Designing a helical minibinder against an arsenate reductase

The target is arsenate reductase from Abyssicoccus albus, possibly a single domain of it: MMLKVYELKSCSTCKKAIKTLDDHDIPYERIDIRENPPTMDVLTHVIGLDDVDLDQMLNKRGNSYKELGLKEKLSDMAMTDVLKLMASDGMLIKRPFVYDGEQASFGFKESEFTNKWLNQ

The starting binder has 70 residues: QEKEKYLFKQKKRLDKLEKLLIELRKEFRELKKKGEVDEETIQFLRSLENIYNEEKRKFERFKRRERRRQ

A model of the two together, with the target as the first chain:
């Protein structure tokens, strides 16, 4: 029910999302995505959302993505294996990851973020 | 209008979950033939089935309430 924001303190995109929520008095919980990555249960629920696909969830510019060779391997991997990697290494997840049990977003584009989380 | 948006969104979600389950069940059957099924694949399938069933129950409850109010 309360927004959970999986993020890193050093992430400038995350700071923009947090500022947007603060500016509109939206309550949320901040979760360090490296120390406490989303669980398999959370990721399983999120992949079932109508506006989320696996590609949107992945941090393709990160070192973990590159070191694992996911650009070449992803199409041959079972979905459960990809989600397991994300649950074990939060650095594979595009930041900020915002989730309230019903909706999710990845990254920050102001108009898309505000429409999803600030729509009154 | 808000009721219609909710129903449309929930129907899309159920359809996506059903497609995911169909594909996962196919994958599970192929892995089973090879003797390569692991516990995590079983748990993932079970979790998606539970999510689908819960969402379907919510959808049907909402439709019943809206029918009564009209």
């Amino acid at each position: 029910m309360m927004l959970k924001v999986y993020e890193l303190k050093s992430c400038s995109t995350c700071k923009k999302a947090i500022k947007t929520l603060d500016d509109h008095d939206i309550p949320y919980e901040r979760i360090d995505i490296r120390e406490n990555p989303p669980t398999m249960d959370v990721l399983t629920h999120v992949i079932g959302l109508d506006d989320v696909d696996l590609d949107q969830m992945l941090n393709k510019r990160g070192n973990s993505y590159k070191e694992l060779g996911l650009k070449e391997k992803l199409s041959d991997m079972a979905m459960t294996d990809v989600l397991k990697l994300m649950a074990s290494d939060g650095m594979l997840i595009k930041r900020p990851f915002v989730y309230d049990g019903e909706q999710a977003s990845f990254g920050f584009k102001e108009s898309e973020f505000t429409n999803k989380w600030l729509n009154q | 209008q808000e009721k219609e948006k909710y129903l449309f969104k929930q129907k899309k979600r159920l359809d996506k979950l059903e497609k995911l389950l169909i594909e996962l069940r196919k994958e599970f059957r192929e892995l089973k033939k090879k003797g390569e099924v692991d516990e995590e694949t079983i748990q993932f399938l079970r979790s998606l089935e539970n999510i689908y069933n819960e969402e379907k129950r919510k959808f049907e409850r909402f439709k019943r309430r809206e029918r009564r109010r009209q």

The site on the target comprises helical residues M40, D41, T44, H45, I47, G48, M79, T80, L83 and K84, with loop residues L49, D50, V52 and A78. All structures and binding effects described here come from a prediction model, not from experiment. Each trial is compared with the best design so far, called the parent sequence. Residues belong to the binder unless marked as the target's.

Trial 1 makes the replacement R13H in the first helix. The model cannot place the starting binder with confidence, so R13 has no known partner. The variant is predicted to bind better and becomes the parent sequence. It now has a defined pose, with H13 resting against target L49. A shorter, largely uncharged side chain may fit here more easily than arginine.

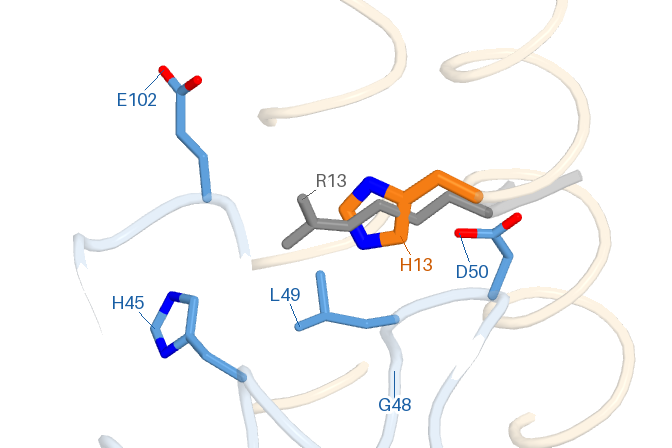
R13H beside target H45, G48, L49, D50 and E102, with the old side chain gray, the new one orange and target residues blue. Throughout, dashed lines are the polar contacts of just the one model drawn; the text goes by what most predictions agree on, which may be fewer bonds.

Trial 2 tests E27T, further along the first helix, where the glutamate has no lasting contact with the target. The result is a large predicted loss, and the binder no longer docks convincingly. The parent's contacts do not explain this.

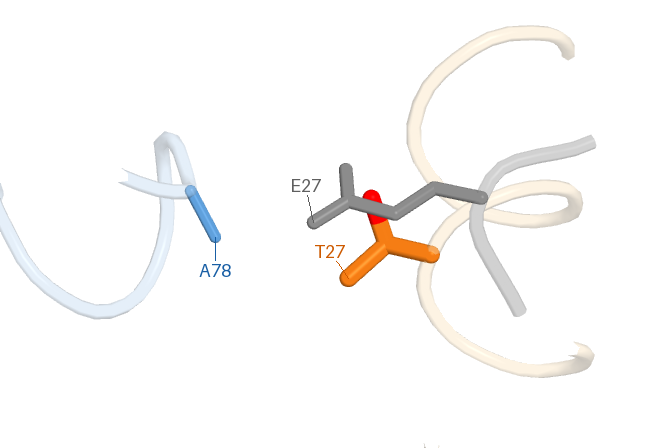
E27T with target A78.

In trial 3, L17Y puts an aromatic ring in place of a leucine lying against target G48. This variant is far less likely to bind, by the model, and has no reliable pose. Tyrosine may be hard to accommodate among this parent's other side chains.

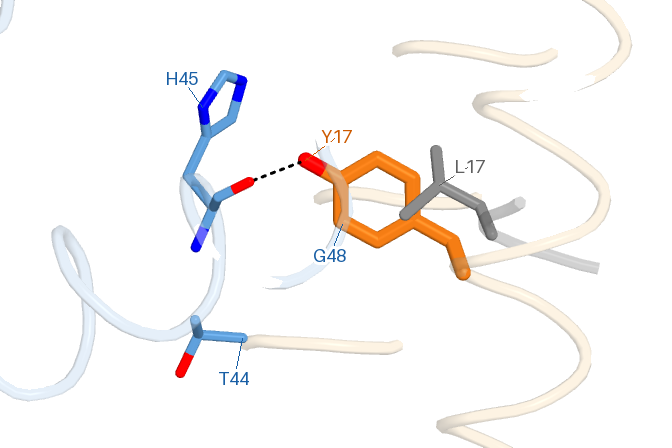
L17Y with target T44, H45 and G48.

Trial 4 combines H13S+L31E+I51Y. H13 touches target L49, L31 has no regular partner, and I51, in the second helix, lies on target T44 and H45. The combination is predicted to bind worse. S13 hydrogen-bonds to the backbone of target G48 and D50, Y51 bonds to that of target H45, and E31 stays free. The binder shifts, bringing L20 against target T80 and L83 while K9, K12 and K16 lose target D50. That exchange may be unfavorable, but no single replacement can be blamed.

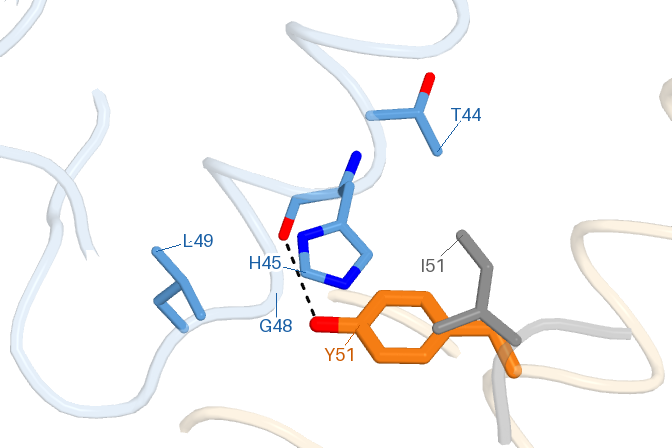
I51Y with target T44, H45, G48 and L49.

Trial 5 takes I51Y alone, again removing the isoleucine that covers target T44 and H45. A predicted loss follows, and the placement becomes uncertain. The larger ring seems to suit this parent poorly and may have contributed to the previous result.

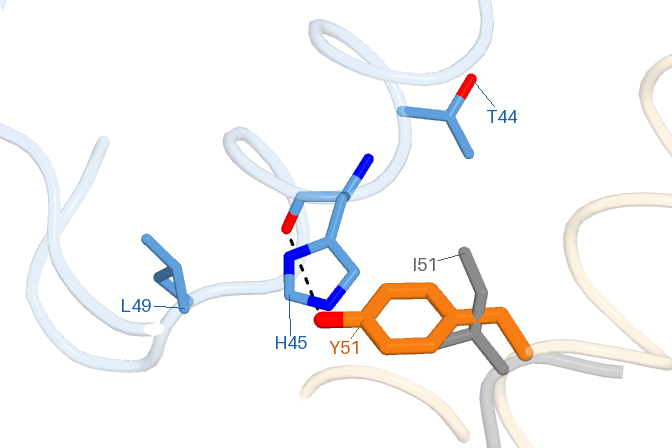
I51Y with target T44, H45 and L49.

Trial 6 introduces E40Y in the second helix, where the glutamate forms a salt bridge with target K84. The variant is less likely to bind, by the model. Y40 still leans on the lysine, but the salt bridge passes to D38 in the binder's loop. A bulky neutral ring is apparently a poor substitute beside this positive charge.

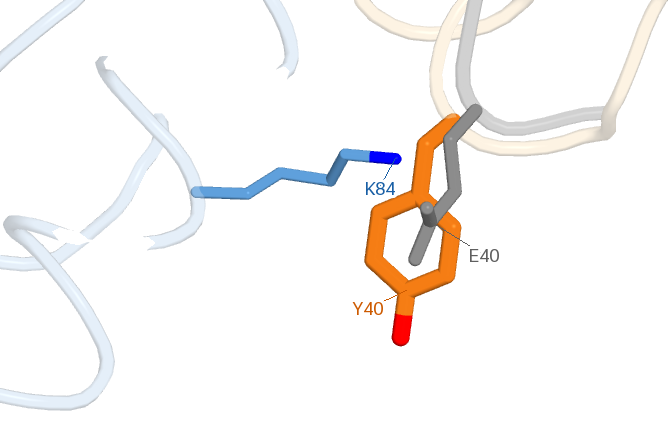
E40Y with target K84.

In trial 7, S47R lengthens a second-helix residue that only grazes target T44. The model predicts worse binding. Yet R47 lies along target D41 and T44 and forms a salt bridge with the aspartate. Elsewhere K16 gains target L49 and D38 pairs with target K84, while K12 loses target D50. An exposed salt bridge may not repay the cost of ordering a long side chain, though the contacts leave the cause open.

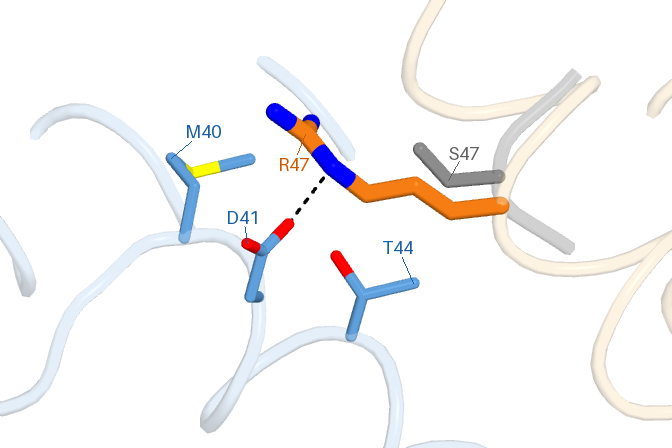
S47R with target M40, D41 and T44.

Trial 8 returns to the glutamate with no persistent target contact, this time as E27L. The predicted loss is large, and no dependable pose remains. Since both a small polar residue and a hydrophobic one fare badly, glutamate's charge or helix-forming character may matter in ways the contacts do not show.

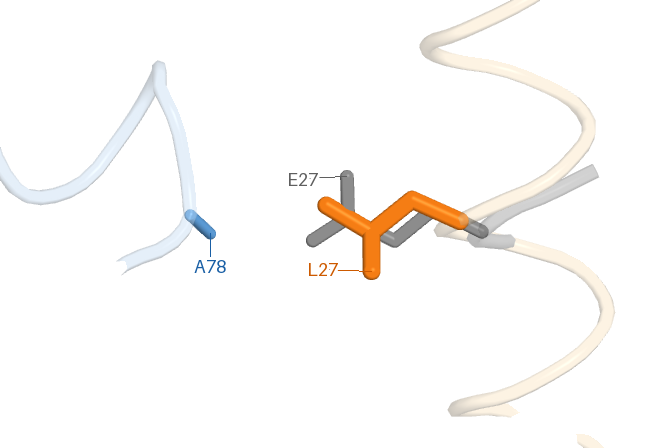
E27L near target A78, with the variant superimposed on the parent's pose.

Trial 9 combines H13S+L17Y+F44L. In the parent, H13 touches target L49, L17 touches target G48, and F44 in the second helix spreads across target M40, T44, M79, T80 and L83. The variant is more likely to bind, by the model, and all three replacements enter the parent sequence. S13 hydrogen-bonds to the backbone of target G48, Y17 to that of target H45, and K12 to that of target D50. L44 covers target M40, T44 and T80, while L24 reaches target T80 and K16 reaches target L49. The salt bridges from K9 to target D50 and from E40 to target K84 disappear. L17Y alone was a large predicted loss, so its effect depends on its neighbors. Smaller residues at 13 and 44 may let the helices settle with room for the ring.

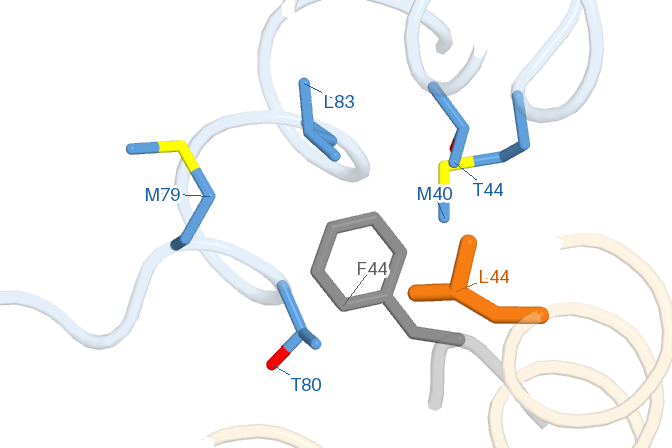
F44L with target M40, T44, M79, T80 and L83.

Trial 10 tries K12R, exchanging a first-helix lysine that lies against target D50 and bonds to its backbone. Predicted binding is essentially unchanged, and the parent stays. R12 keeps the hydrogen bond without the close packing, suggesting that either long basic residue can serve.

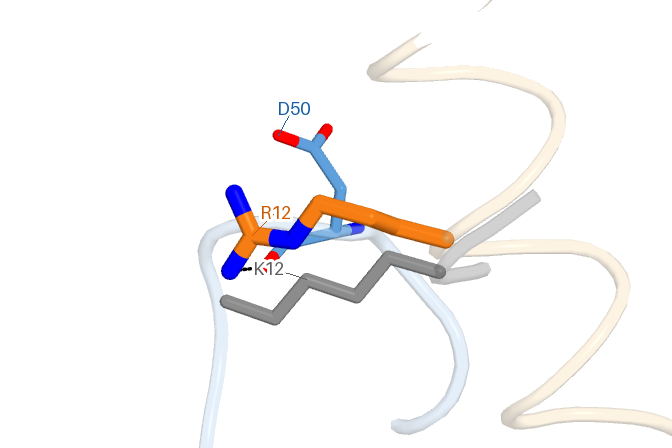
K12R with target D50.

Trial 11 makes Y6R+K12R+E40S. Y6 has no steady partner, K12 engages target D50, and E40 rests on target K84. Again the prediction hardly moves, and nothing is carried forward. R6 stays off the target, R12 reproduces the lysine's contacts, and S40 hydrogen-bonds to target K84. With its salt bridge already gone, E40 appears replaceable by a small polar residue, at least in this combination.

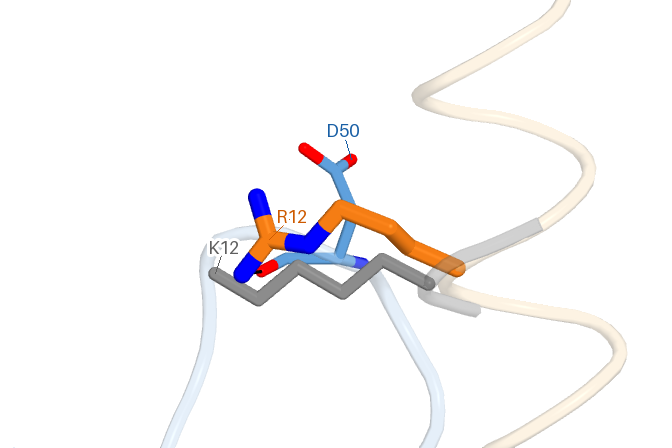
K12R with target D50.

Trial 12 tests K9A+E27V+L48E. K9 touches target D50, and L48 in the second helix touches target T44. E27 now hydrogen-bonds to target T80, although it also sits near the like charge of target D81. The variant is predicted to bind far worse and cannot be placed reliably. It removes a positive charge, a hydrogen-bonding group and a hydrophobic contact together, so any of them could be responsible.

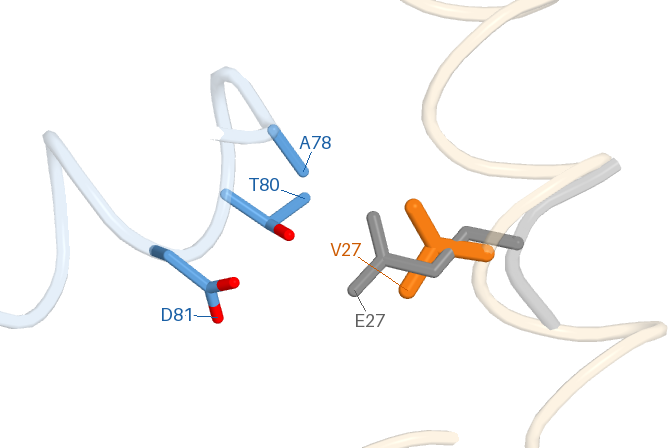
E27V with target A78, T80 and D81, the variant superimposed on the parent's pose.

Trial 13 isolates L48E, replacing the leucine against target T44. This too gives a large predicted loss, with no settled pose. Glutamate probably pays heavily for shedding water in a position suited to leucine, and it may also disturb packing between the binder's helices. This replacement could account for trial 12, leaving the effects of K9A and E27V unknown.

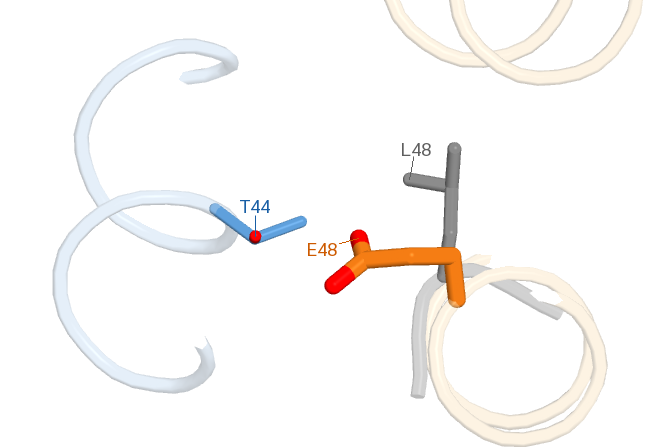
L48E near target T44, with the variant superimposed on the parent's pose.

Trial 14 makes S13R+Y17L+I51V. S13 and Y17 bond to the backbone of target G48 and H45, respectively, and I51 covers target T44 and H45. By the model, the variant is much less likely to bind, and its position is undefined. Both hydroxyl groups are gone, and arginine is back at 13, as in the starting binder that also lacked a clear pose. These are plausible causes, but the smaller V51 may contribute too.

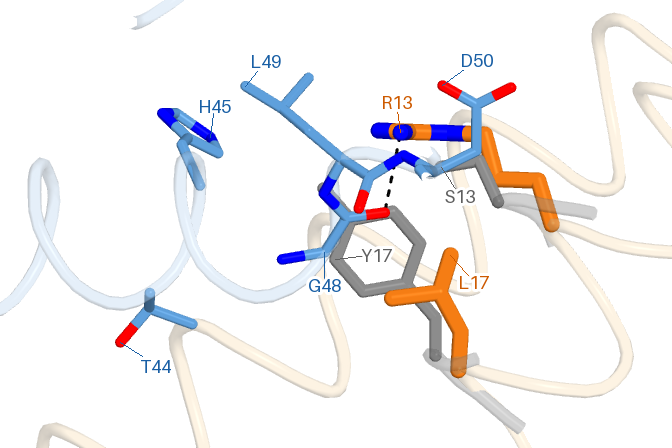
S13R and Y17L with target T44, H45, G48, L49 and D50.

Trial 15 combines K12E+Y17R+E40T, at residues that contact target D50, target H45 and G48, and target K84, respectively. Predicted binding falls sharply. R17 preserves the tyrosine's contacts and T40 still touches target K84, but E12 loses the backbone bond and only brushes target D50. L20 gains target I47, while K16 and L24 leave target L49 and T80. Reversing the charge beside an aspartate is a likely cause, although this trial does not isolate it.

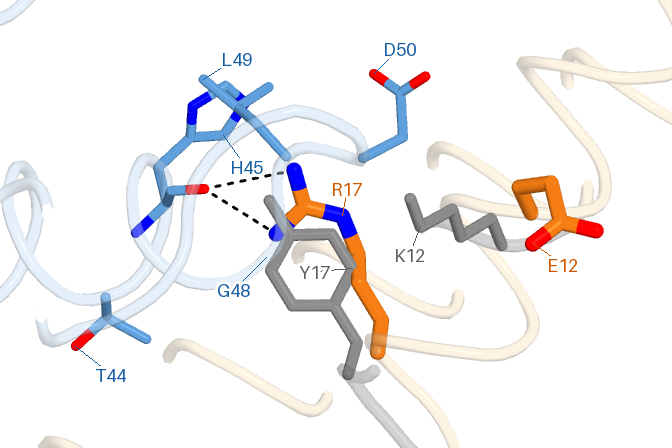
Y17R and K12E with target T44, H45, G48, L49 and D50.

Trial 16 repeats I51Y in the present parent, where the isoleucine still lies on target T44 and H45. This time there is no appreciable predicted change, and I51 is retained. Y51 hydrogen-bonds to target D41 and lies against target H45, while S47 meets target D41 and T44. The replacements from trial 9 seem to make room for a ring that was previously costly, though it brings no advantage.

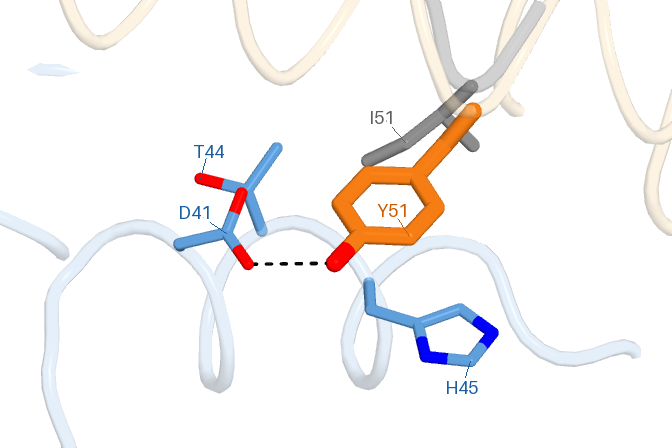
I51Y with target D41, T44 and H45.

In trial 17, K9E reverses the charge of the first-helix lysine touching target D50. The variant is predicted to bind far worse. E9 remains against that aspartate, putting like charges together, and the distant salt bridge between D38 and target K84 is lost. Repulsion is the likely reason, which also fits the suspicion about K12E.

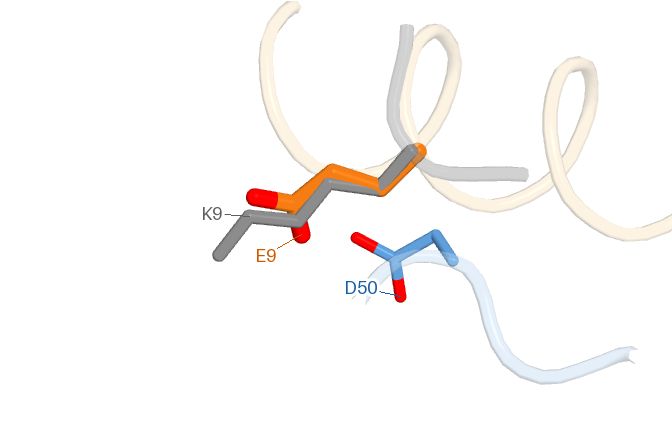
K9E with target D50.

Trial 18 makes L24I, changing the branching of a first-helix side chain that rests on target T80. The result is a predicted gain, and the replacement is kept. I24 touches the same threonine, while E27, one turn away, gives up its packing there to lie against target A78 and bond to the backbone of target M79 and T80. The new shape probably lets this end of the helix seat more favorably.

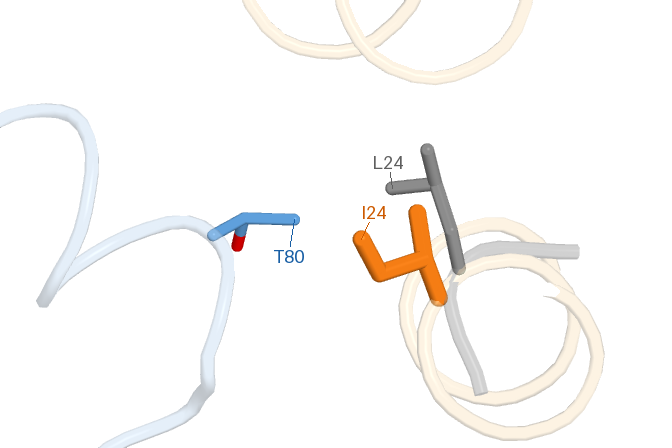
L24I with target T80.

The best design carries R13S+L17Y+L24I+F44L relative to the start. It is far more likely to bind, by the model, and its predicted interface is confident. Its sequence is: QEKEKYLFKQKKSLDKYEKLLIEIRKEFRELKKKGEVDEETIQLLRSLENIYNEEKRKFERFKRRERRRQ

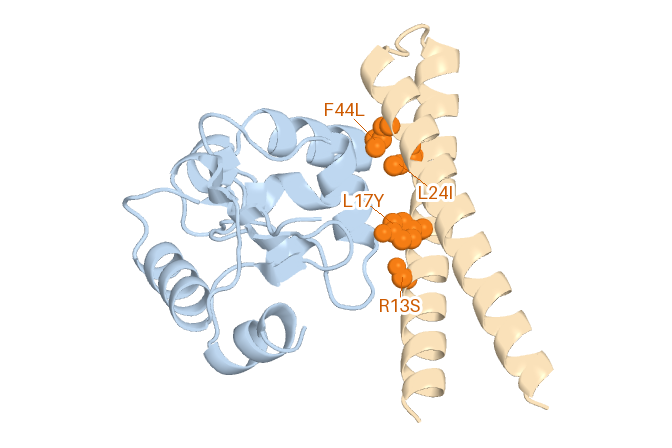
The final complex, with the target pale blue, the binder pale orange and side chains that differ from the start shown as orange spheres.

The predictions favor a first helix that offers hydrogen bonds to the target's exposed backbone. S13 and Y17, introduced together with L44, reach target G48 and H45, while K16 reaches target I47, L49 and V52. Positions 9 and 12 suit basic residues beside target D50, with lysine or arginine serving at 12. Further along, isoleucine is preferred to leucine at 24, and glutamate at 27 bonds to target M79 and T80.

Hydrophobic side chains of moderate size supply the packing: L20 on target M79, L44 among target M40, T44, T80 and L83, L48 on target T44, and I51 on target T44 and H45. Polar residues finish the edge, with D38, E40 and T41 around target K84 and a small S47 beside target D41.

The predictions argue against acidic residues near target D50 or at 48, arginine at 13 or 47, tyrosine at 40, and giving up E27. Tyrosine at 17 or 51 depends on its surroundings and is best judged together with the neighboring side chains.